Client: The site on my target, a hemerythrin family protein from an Alphaproteobacteria bacterium, features a tyrosine set among aspartates along a helix. What should a binder offer such a surface?

The target is: MFGLSKLFAAPEPPAKASDDFMPWLDSYKLGIRAIDADHRTLFDLVNSFERSVRMKESTAQVAVTLDALESYVAEHFAREEKYLEVAKYPATEAHKVLHRDLEQDIKDYRQDYLDMPEDFDTDEFLRFLSDWLKDHIQSEDLAYVPFVKGAKES

My starting design, an 88-residue minibinder, is: MSDEEKLRIYLGMVDRKLGRLKRFHKNGFITGDEFVEELKALRGAYNKLYEIYGKDNPKLRPLIPEQLLINIEEAIEEAKVAAVEEAQ

Structure prediction before any mutation:
Amino acid sequence: MFGLSKLFAAPEPPAKASDDFMPWLDSYKLGIRAIDADHRTLFDLVNSFERSVRMKESTAQVAVTLDALESYVAEHFAREEKYLEVAKYPATEAHKVLHRDLEQDIKDYRQDYLDMPEDFDTDEFLRFLSDWLKDHIQSEDLAYVPFVKGAKES
Amino acid sequence: MSDEEKLRIYLGMVDRKLGRLKRFHKNGFITGDEFVEELKALRGAYNKLYEIYGKDNPKLRPLIPEQLLINIEEAIEEAKVAAVEEAQ
Repeated sequence: MFGLSKLFAAPEPPAKASDDFMPWLDSYKLGIRAIDADHRTLFDLVNSFERSVRMKESTAQVAVTLDALESYVAEHFAREEKYLEVAKYPATEAHKVLHRDLEQDIKDYRQDYLDMPEDFDTDEFLRFLSDWLKDHIQSEDLAYVPFVKGAKES
Repeated sequence: MSDEEKLRIYLGMVDRKLGRLKRFHKNGFITGDEFVEELKALRGAYNKLYEIYGKDNPKLRPLIPEQLLINIEEAIEEAKVAAVEEAQ
């Protein structure tokens, strides 16, 4: 049994009306408009993948949602990393390592899905990705906010 | 799907799982104890592939690299050290 639960307190409110697997909440906002927009889009793309699987869409249709997610993660990380570089955030290189690791994990999960969709552990992937995104935003990304906001105001 | 195609797919899954488990532990998603348990299961999966596809089939056996097993076993030893350090 994979136990990721100790790392992620349940930040989601109980009993929301949303049908989304990962509902977007104002508490995720960092206050940097372009970054907040990207994070919201990532949540939407995870929800699109989850919905495609739950609605039993074809392998090809599910793969489209995985491709969109993989592509957008790479685009978002490139934009975020430029913000960190401009702000001279001291932990930029450590932050980039976390990004490359997630990109590789998504690439690997996508290949596992394409190779054997019948054996793909959707729940493991969804739990991993949702926990990763929530924790990363609320810890690693939160840490860079003073640097990025300071640079933009100058 | 041929046995060769199946073997290549399953070996790819084993290799990707090894990389994923290492990243999960490095990034704090699993403990050293969980890492050891998952790696032992992965070694079991490798050994099962050898039993099914390689043991009595000299045409397929060369497709099952011993280096992958060595990599898994090295990871197990590193994980055992990490599990002991985390318990302290």

Consultant: That tyrosine is the target's Y109, and the starting design lays its first helix against it. Every structure and binding effect here is inferred by computation, not observed. Changes are always to the binder, the partners they touch belong to the target, and each design is compared with the best so far, the reference.

Client: The binder's I9, in the first helix, rests against the target's D115. Does I9N weaken or strengthen the predicted grip?

Consultant: It strengthens it greatly, and this design becomes the reference. N9 hydrogen-bonds to the backbone of D115 and lies against D115 and M116. The pose shifts, bringing binder Y10 to D119 and binder K17 into a salt bridge with E124. An amide probably suits this polar spot because it can make a bond that isoleucine cannot.

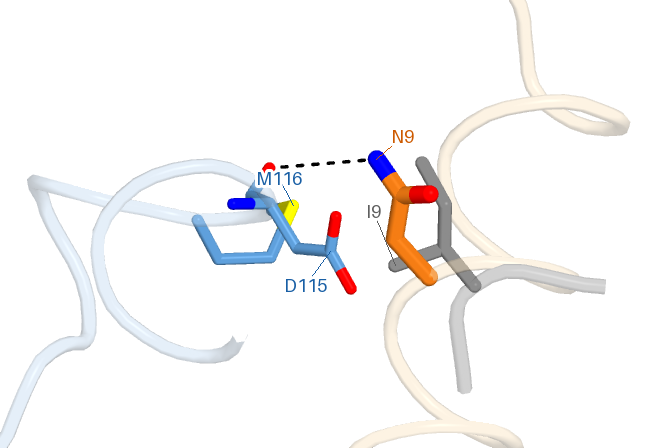
I9N beside target D115 and M116, with the old side chain gray, the new one orange and target residues blue. The close-ups each come from a single predicted structure, whose polar contacts are dashed; some don't hold up in repeat predictions, and the text doesn't count them.

Client: K48 in the second helix and P62 in the third have no lasting contact with the target. Do K48E and P62A together weaken the interaction?

Consultant: No, the predicted interaction tightens, and both join the reference. Neither new residue engages the target, so contacts don't explain it. Losing a proline may steady the helix, but the changes cannot be judged separately.

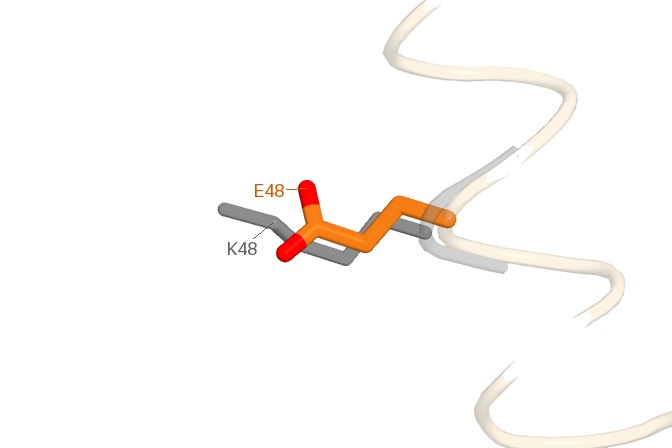
K48E, with no target residue near enough to draw.

Client: R20, midway along the first helix, hydrogen-bonds to Y109, lies against it and D105, and forms salt bridges with D112 and E124. Does R20D improve on the reference?

Consultant: No, predicted binding declines sharply, and no reliable pose emerges. Aspartate is short and negative, so it probably loses the arginine's bonds and repels its acidic partners.

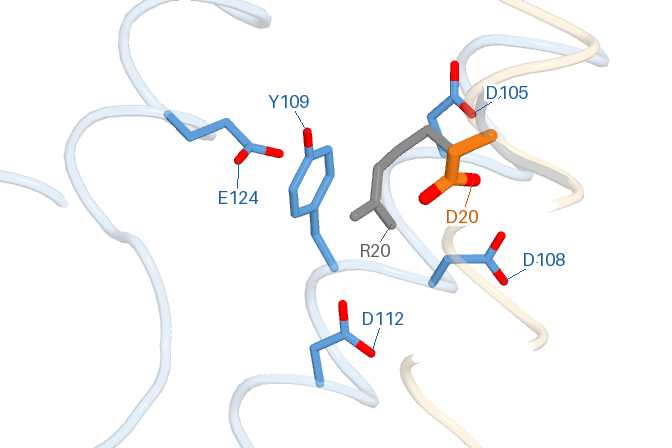
R20D laid onto the reference pose, near target D105, D108, Y109, D112 and E124.

Client: On that helix, R16 pairs with D112 and D115 and touches D108 and Q111. R23 pairs with D105 and D108 and touches D101 and Q104. What's the effect of R16A with R23H?

Consultant: Strongly negative in the prediction, with no dependable placement on the target. Alanine and a mostly neutral histidine are unlikely to replace those salt bridges, though either change could dominate.

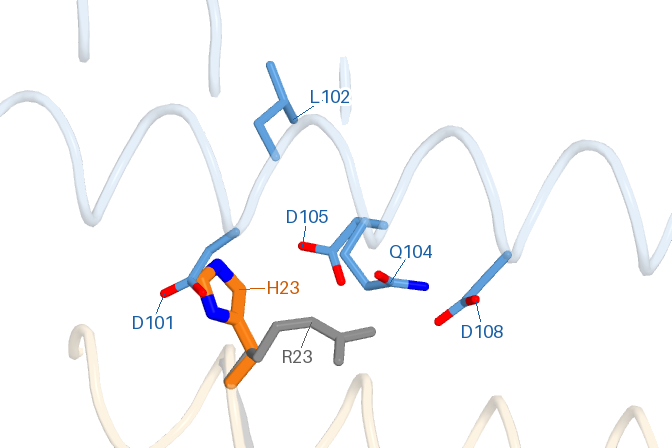
R23H laid onto the reference pose, near target D101, L102, Q104, D105 and D108.

Client: N27, at the end of the first helix, hydrogen-bonds to D101 and touches L98. Does N27A, with R20E at the arginine facing Y109, weaken or strengthen the grip?

Consultant: It weakens the predicted grip severely, leaving the pose uncertain. Glutamate reaches further than aspartate but still puts negative charge among acids. That could be enough, so the cost of N27A is unknown.

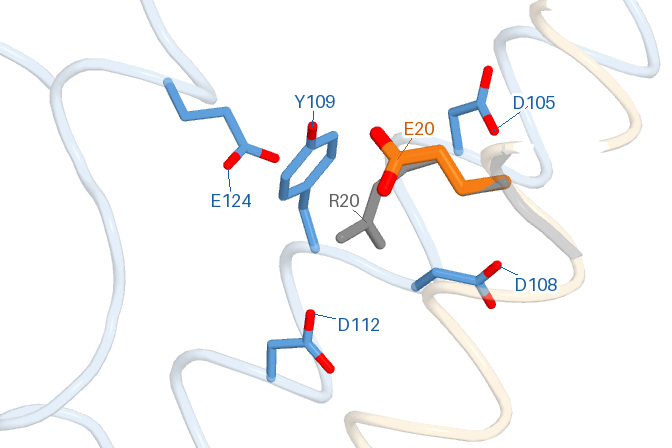
R20E laid onto the reference pose, near target D105, D108, Y109, D112 and E124.

Client: A45, in the second helix, makes no consistent target contact. Does A45S weaken the interaction?

Consultant: No, the predicted interaction is essentially unaffected, and the reference keeps alanine. Serine finds no regular partner either, which may be why its hydroxyl matters little.

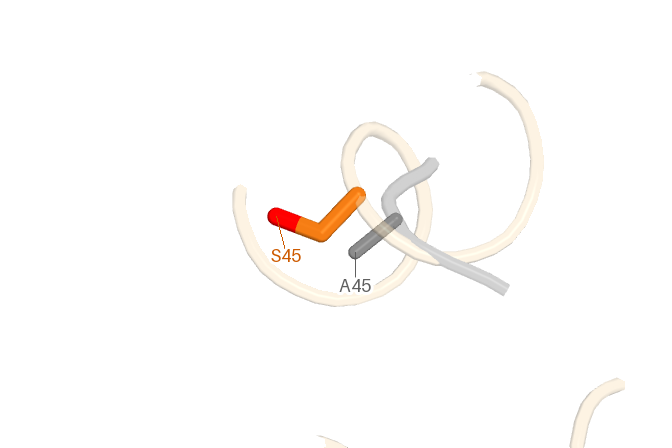
A45S, with no target residue within drawing range.

Client: Y10, early in the first helix, lies against M116 and D119 and hydrogen-bonds to D119. Does Y10M, with R20N at the arginine bridging D112 and E124, improve binding?

Consultant: No, computed binding falls steeply, without a trustworthy pose. Methionine lacks the hydroxyl, and asparagine lacks arginine's reach and charge. Both losses plausibly matter.

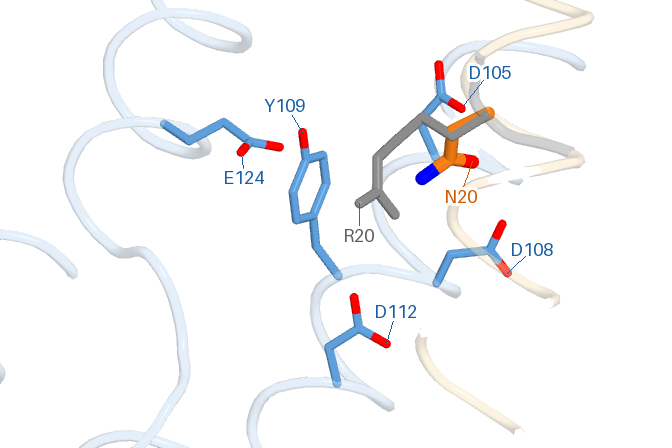
R20N laid onto the reference pose, near target D105, D108, Y109, D112 and E124.

Client: N9 bonds to the D115 backbone and R20 to Y109, D112 and E124, while A41 in the second helix and I76 in the fourth have no stable partners. What's the effect of N9K, R20M, A41E and I76L?

Consultant: Negative, as predicted. K9 still touches D115 and M116 but loses the hydrogen bond, and M20 keeps only its packing against Y109. E41 grazes the target's K6, L76 stays clear, and binder I30 and E38 meet target L7. Those additions apparently don't make up for the lost polar bonds, though no single change can be blamed.

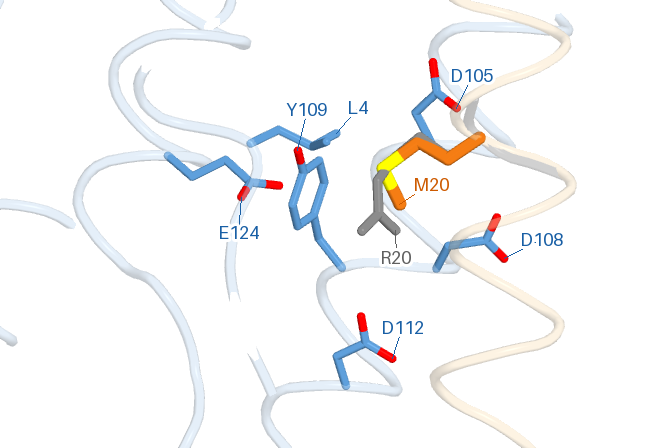
R20M near target L4, D105, D108, Y109, D112 and E124.

Client: Y10 touches M116 and bonds to D119. Does Y10F alone weaken or strengthen the grip?

Consultant: It weakens it, by the prediction. F10 still rests on M116 and D119, but the hydrogen bond is gone. Since only the hydroxyl differs, that bond probably contributes.

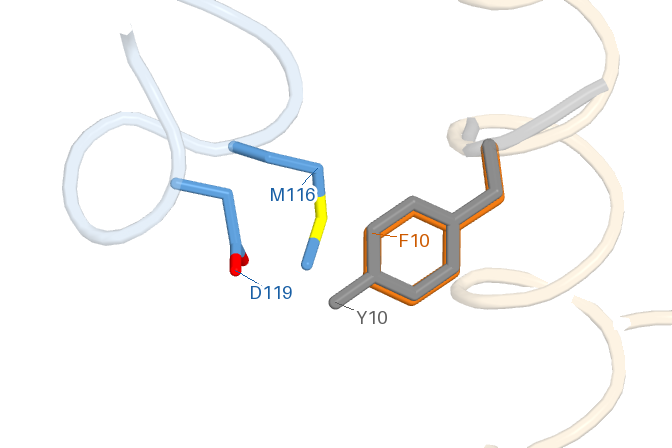
Y10F beside target M116 and D119.

Client: Along the first helix, N9 bonds to the D115 backbone, R16 pairs with D112 and D115, K17 only brushes E124 in this reference, and K26 pairs with D101. Do N9L, R16N, K17E and K26N weaken the interaction?

Consultant: Yes, the modelled interaction weakens drastically, and no credible pose remains. Together they strip positive charge from a helix facing acids, add a negative one and remove the amide at 9. Their individual shares are unknown.

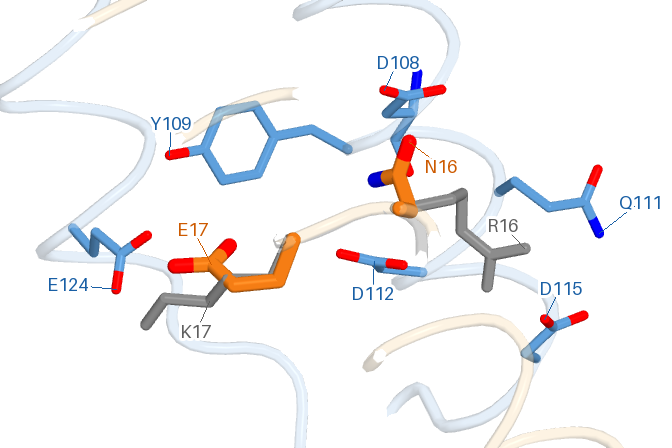
R16N and K17E laid onto the reference pose, near target D108, Y109, Q111, D112, D115 and E124.

Client: Y10 hydrogen-bonds to D119, and N27 to D101. Does Y10W with N27R improve on the reference?

Consultant: No, predicted binding declines a great deal. W10 keeps contact with M116 and D119 but not the hydrogen bond. R27 leaves D101 and L98 and merely skims W132. The lost bonds may explain it, and an added arginine does not necessarily find an acid.

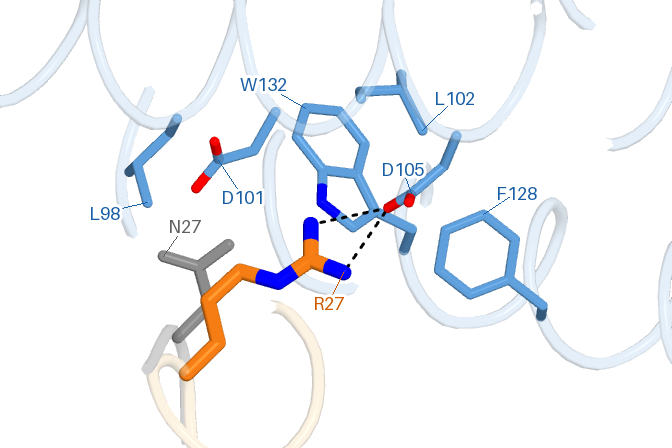
N27R near target L98, D101, L102, D105, F128 and W132.

Client: K17 makes only glancing contact with E124. What's the effect of K17M?

Consultant: Strongly negative in the computation, with no reliable pose. So faint a contact hardly explains that. Perhaps the lysine's charge attracts this acidic surface without needing a persistent salt bridge.

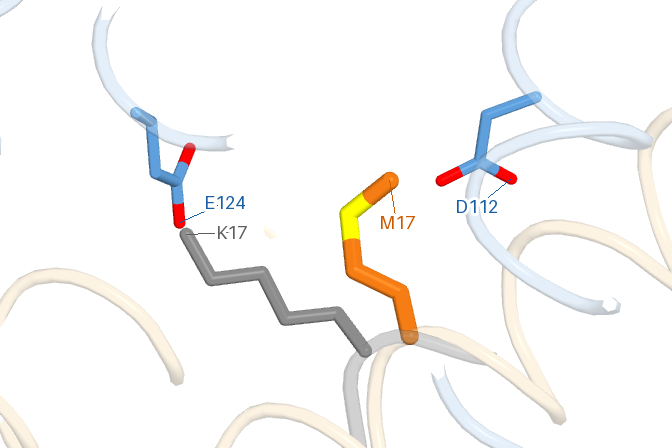
K17M near target D112 and E124.

Client: Y10 bonds to D119, R23 pairs with D105 and D108, F24 in the same helix rests on F128, and K26 pairs with D101. Do Y10F, R23L, F24Y and K26Q weaken or strengthen the grip?

Consultant: They weaken the predicted grip heavily, and the placement becomes uncertain. Y10F is already unfavorable alone, and losing charge at 23 and 26 probably adds to that. F24Y cannot be judged here.

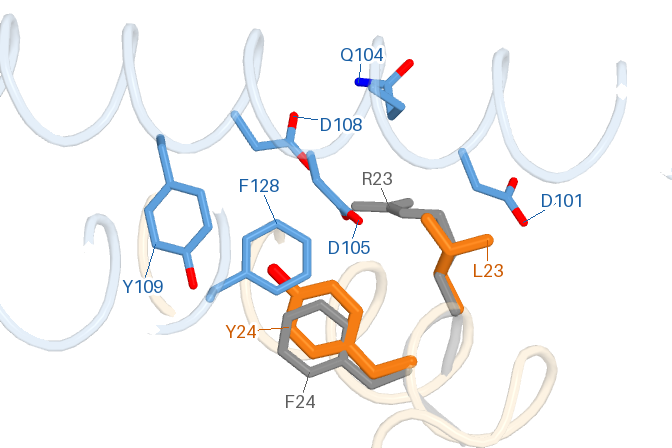
R23L and F24Y laid onto the reference pose, near target D101, Q104, D105, D108, Y109 and F128.

Client: N9 bonds to the D115 backbone, and F24 lies against F128. Do N9P and F24R weaken the interaction?

Consultant: Yes, the predicted loss is large. P9 touches D115 and M116 without the hydrogen bond. R24 still touches F128, bonds to Y109 and pairs with E124. But the pose shifts: binder R20 loses its own bond to Y109, binder M1 leaves M116, and binder M13 leaves D112. Proline may distort the helix, or R24 may compete with R20.

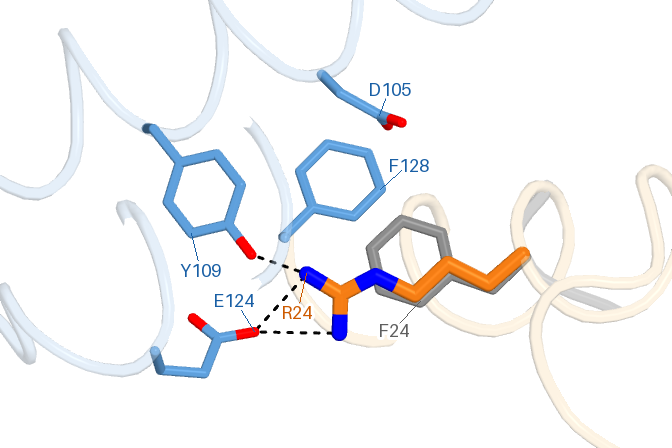
F24R near target D105, Y109, E124 and F128.

Client: G28 in a loop, F35 and L42 in the second helix, and K59 in the third all lack lasting target contacts. Do G28R, F35W, L42A and K59E improve binding?

Consultant: Yes, predicted binding improves, and all four enter the reference. None of the new residues holds a contact either, so the cause is unclear. They may alter how the binder's helices sit together.

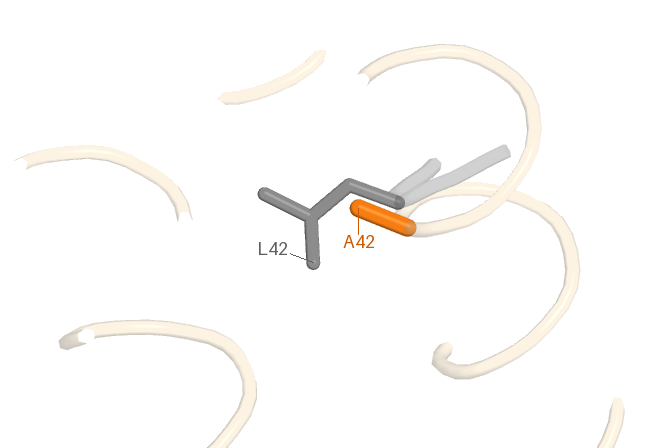
L42A, with no target residue close enough to show.

Client: R23 pairs with D105 and D108 and touches D101 and Q104. What's the effect of R23E?

Consultant: Strongly negative, as modelled, with no dependable pose. Reversing the charge probably turns attraction to those aspartates into repulsion. This also fits the earlier designs carrying histidine or leucine here.

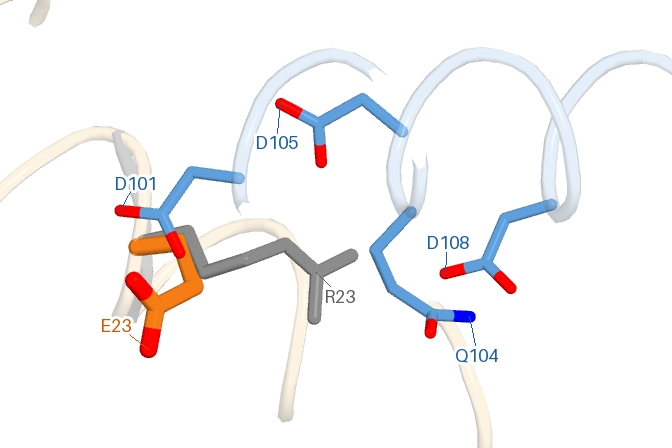
R23E laid onto the reference pose, near target D101, Q104, D105 and D108.

Client: M13, in the first helix, lies against D112 and M116. F29, in the loop after it, nestles against the target's F8, F128 and W132. Do M13F and F29D weaken or strengthen the grip?

Consultant: They weaken the predicted grip greatly. F13 keeps only D112, D29 scarcely reaches F128, and binder M1 loses M116. Aspartate is probably a poor match for an aromatic cluster, and a rigid ring may fit worse than methionine, but the effects aren't separated.

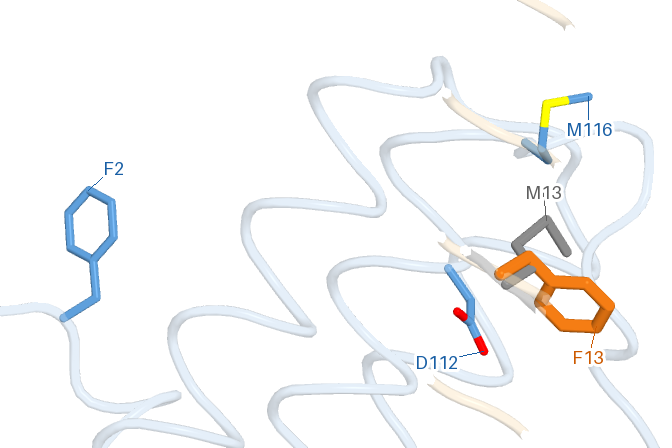
M13F near target F2, D112 and M116.

Client: Which design is best overall?

Consultant: The one carrying I9N, G28R, F35W, L42A, K48E, K59E and P62A, which is predicted to bind far better than the start, with a confidently modelled interface.

Its sequence is: MSDEEKLRNYLGMVDRKLGRLKRFHKNRFITGDEWVEELKAARGAYNELYEIYGKDNPELRALIPEQLLINIEEAIEEAKVAAVEEAQ

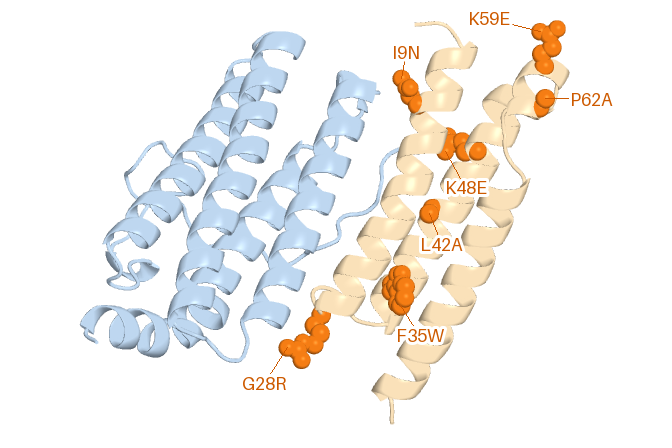
The final complex, with the target pale blue, the binder pale orange and side chains that differ from the start as orange spheres.

Client: So what does this target want from a binder?

Consultant: The predictions favor a helix presenting positive side chains to the target's acidic stripe. Binder R20 serves Y109, D112 and E124, and R23 serves D105 and D108. Lysine is favored at 17 despite its light contact. R16 and K26 make further salt bridges, though they change only in combinations.

Hydrogen bonds flank that stripe: binder N9 to the D115 backbone, the Y10 hydroxyl to D119 and, with less direct support, N27 to D101. Nonpolar packing completes the modelled interface, with binder M13 against M116, and F24 and F29 against the target's aromatic cluster around F8 and F128. The target's N-terminal loop also meets binder V14, L21, A45 and L49.

The predictions disfavor acids at binder positions 20 and 23, removing positive charge from that face, and giving up hydrogen bonds while keeping only the packing. They also suggest exploring positions outside the contact surface, where gains appear without an evident cause.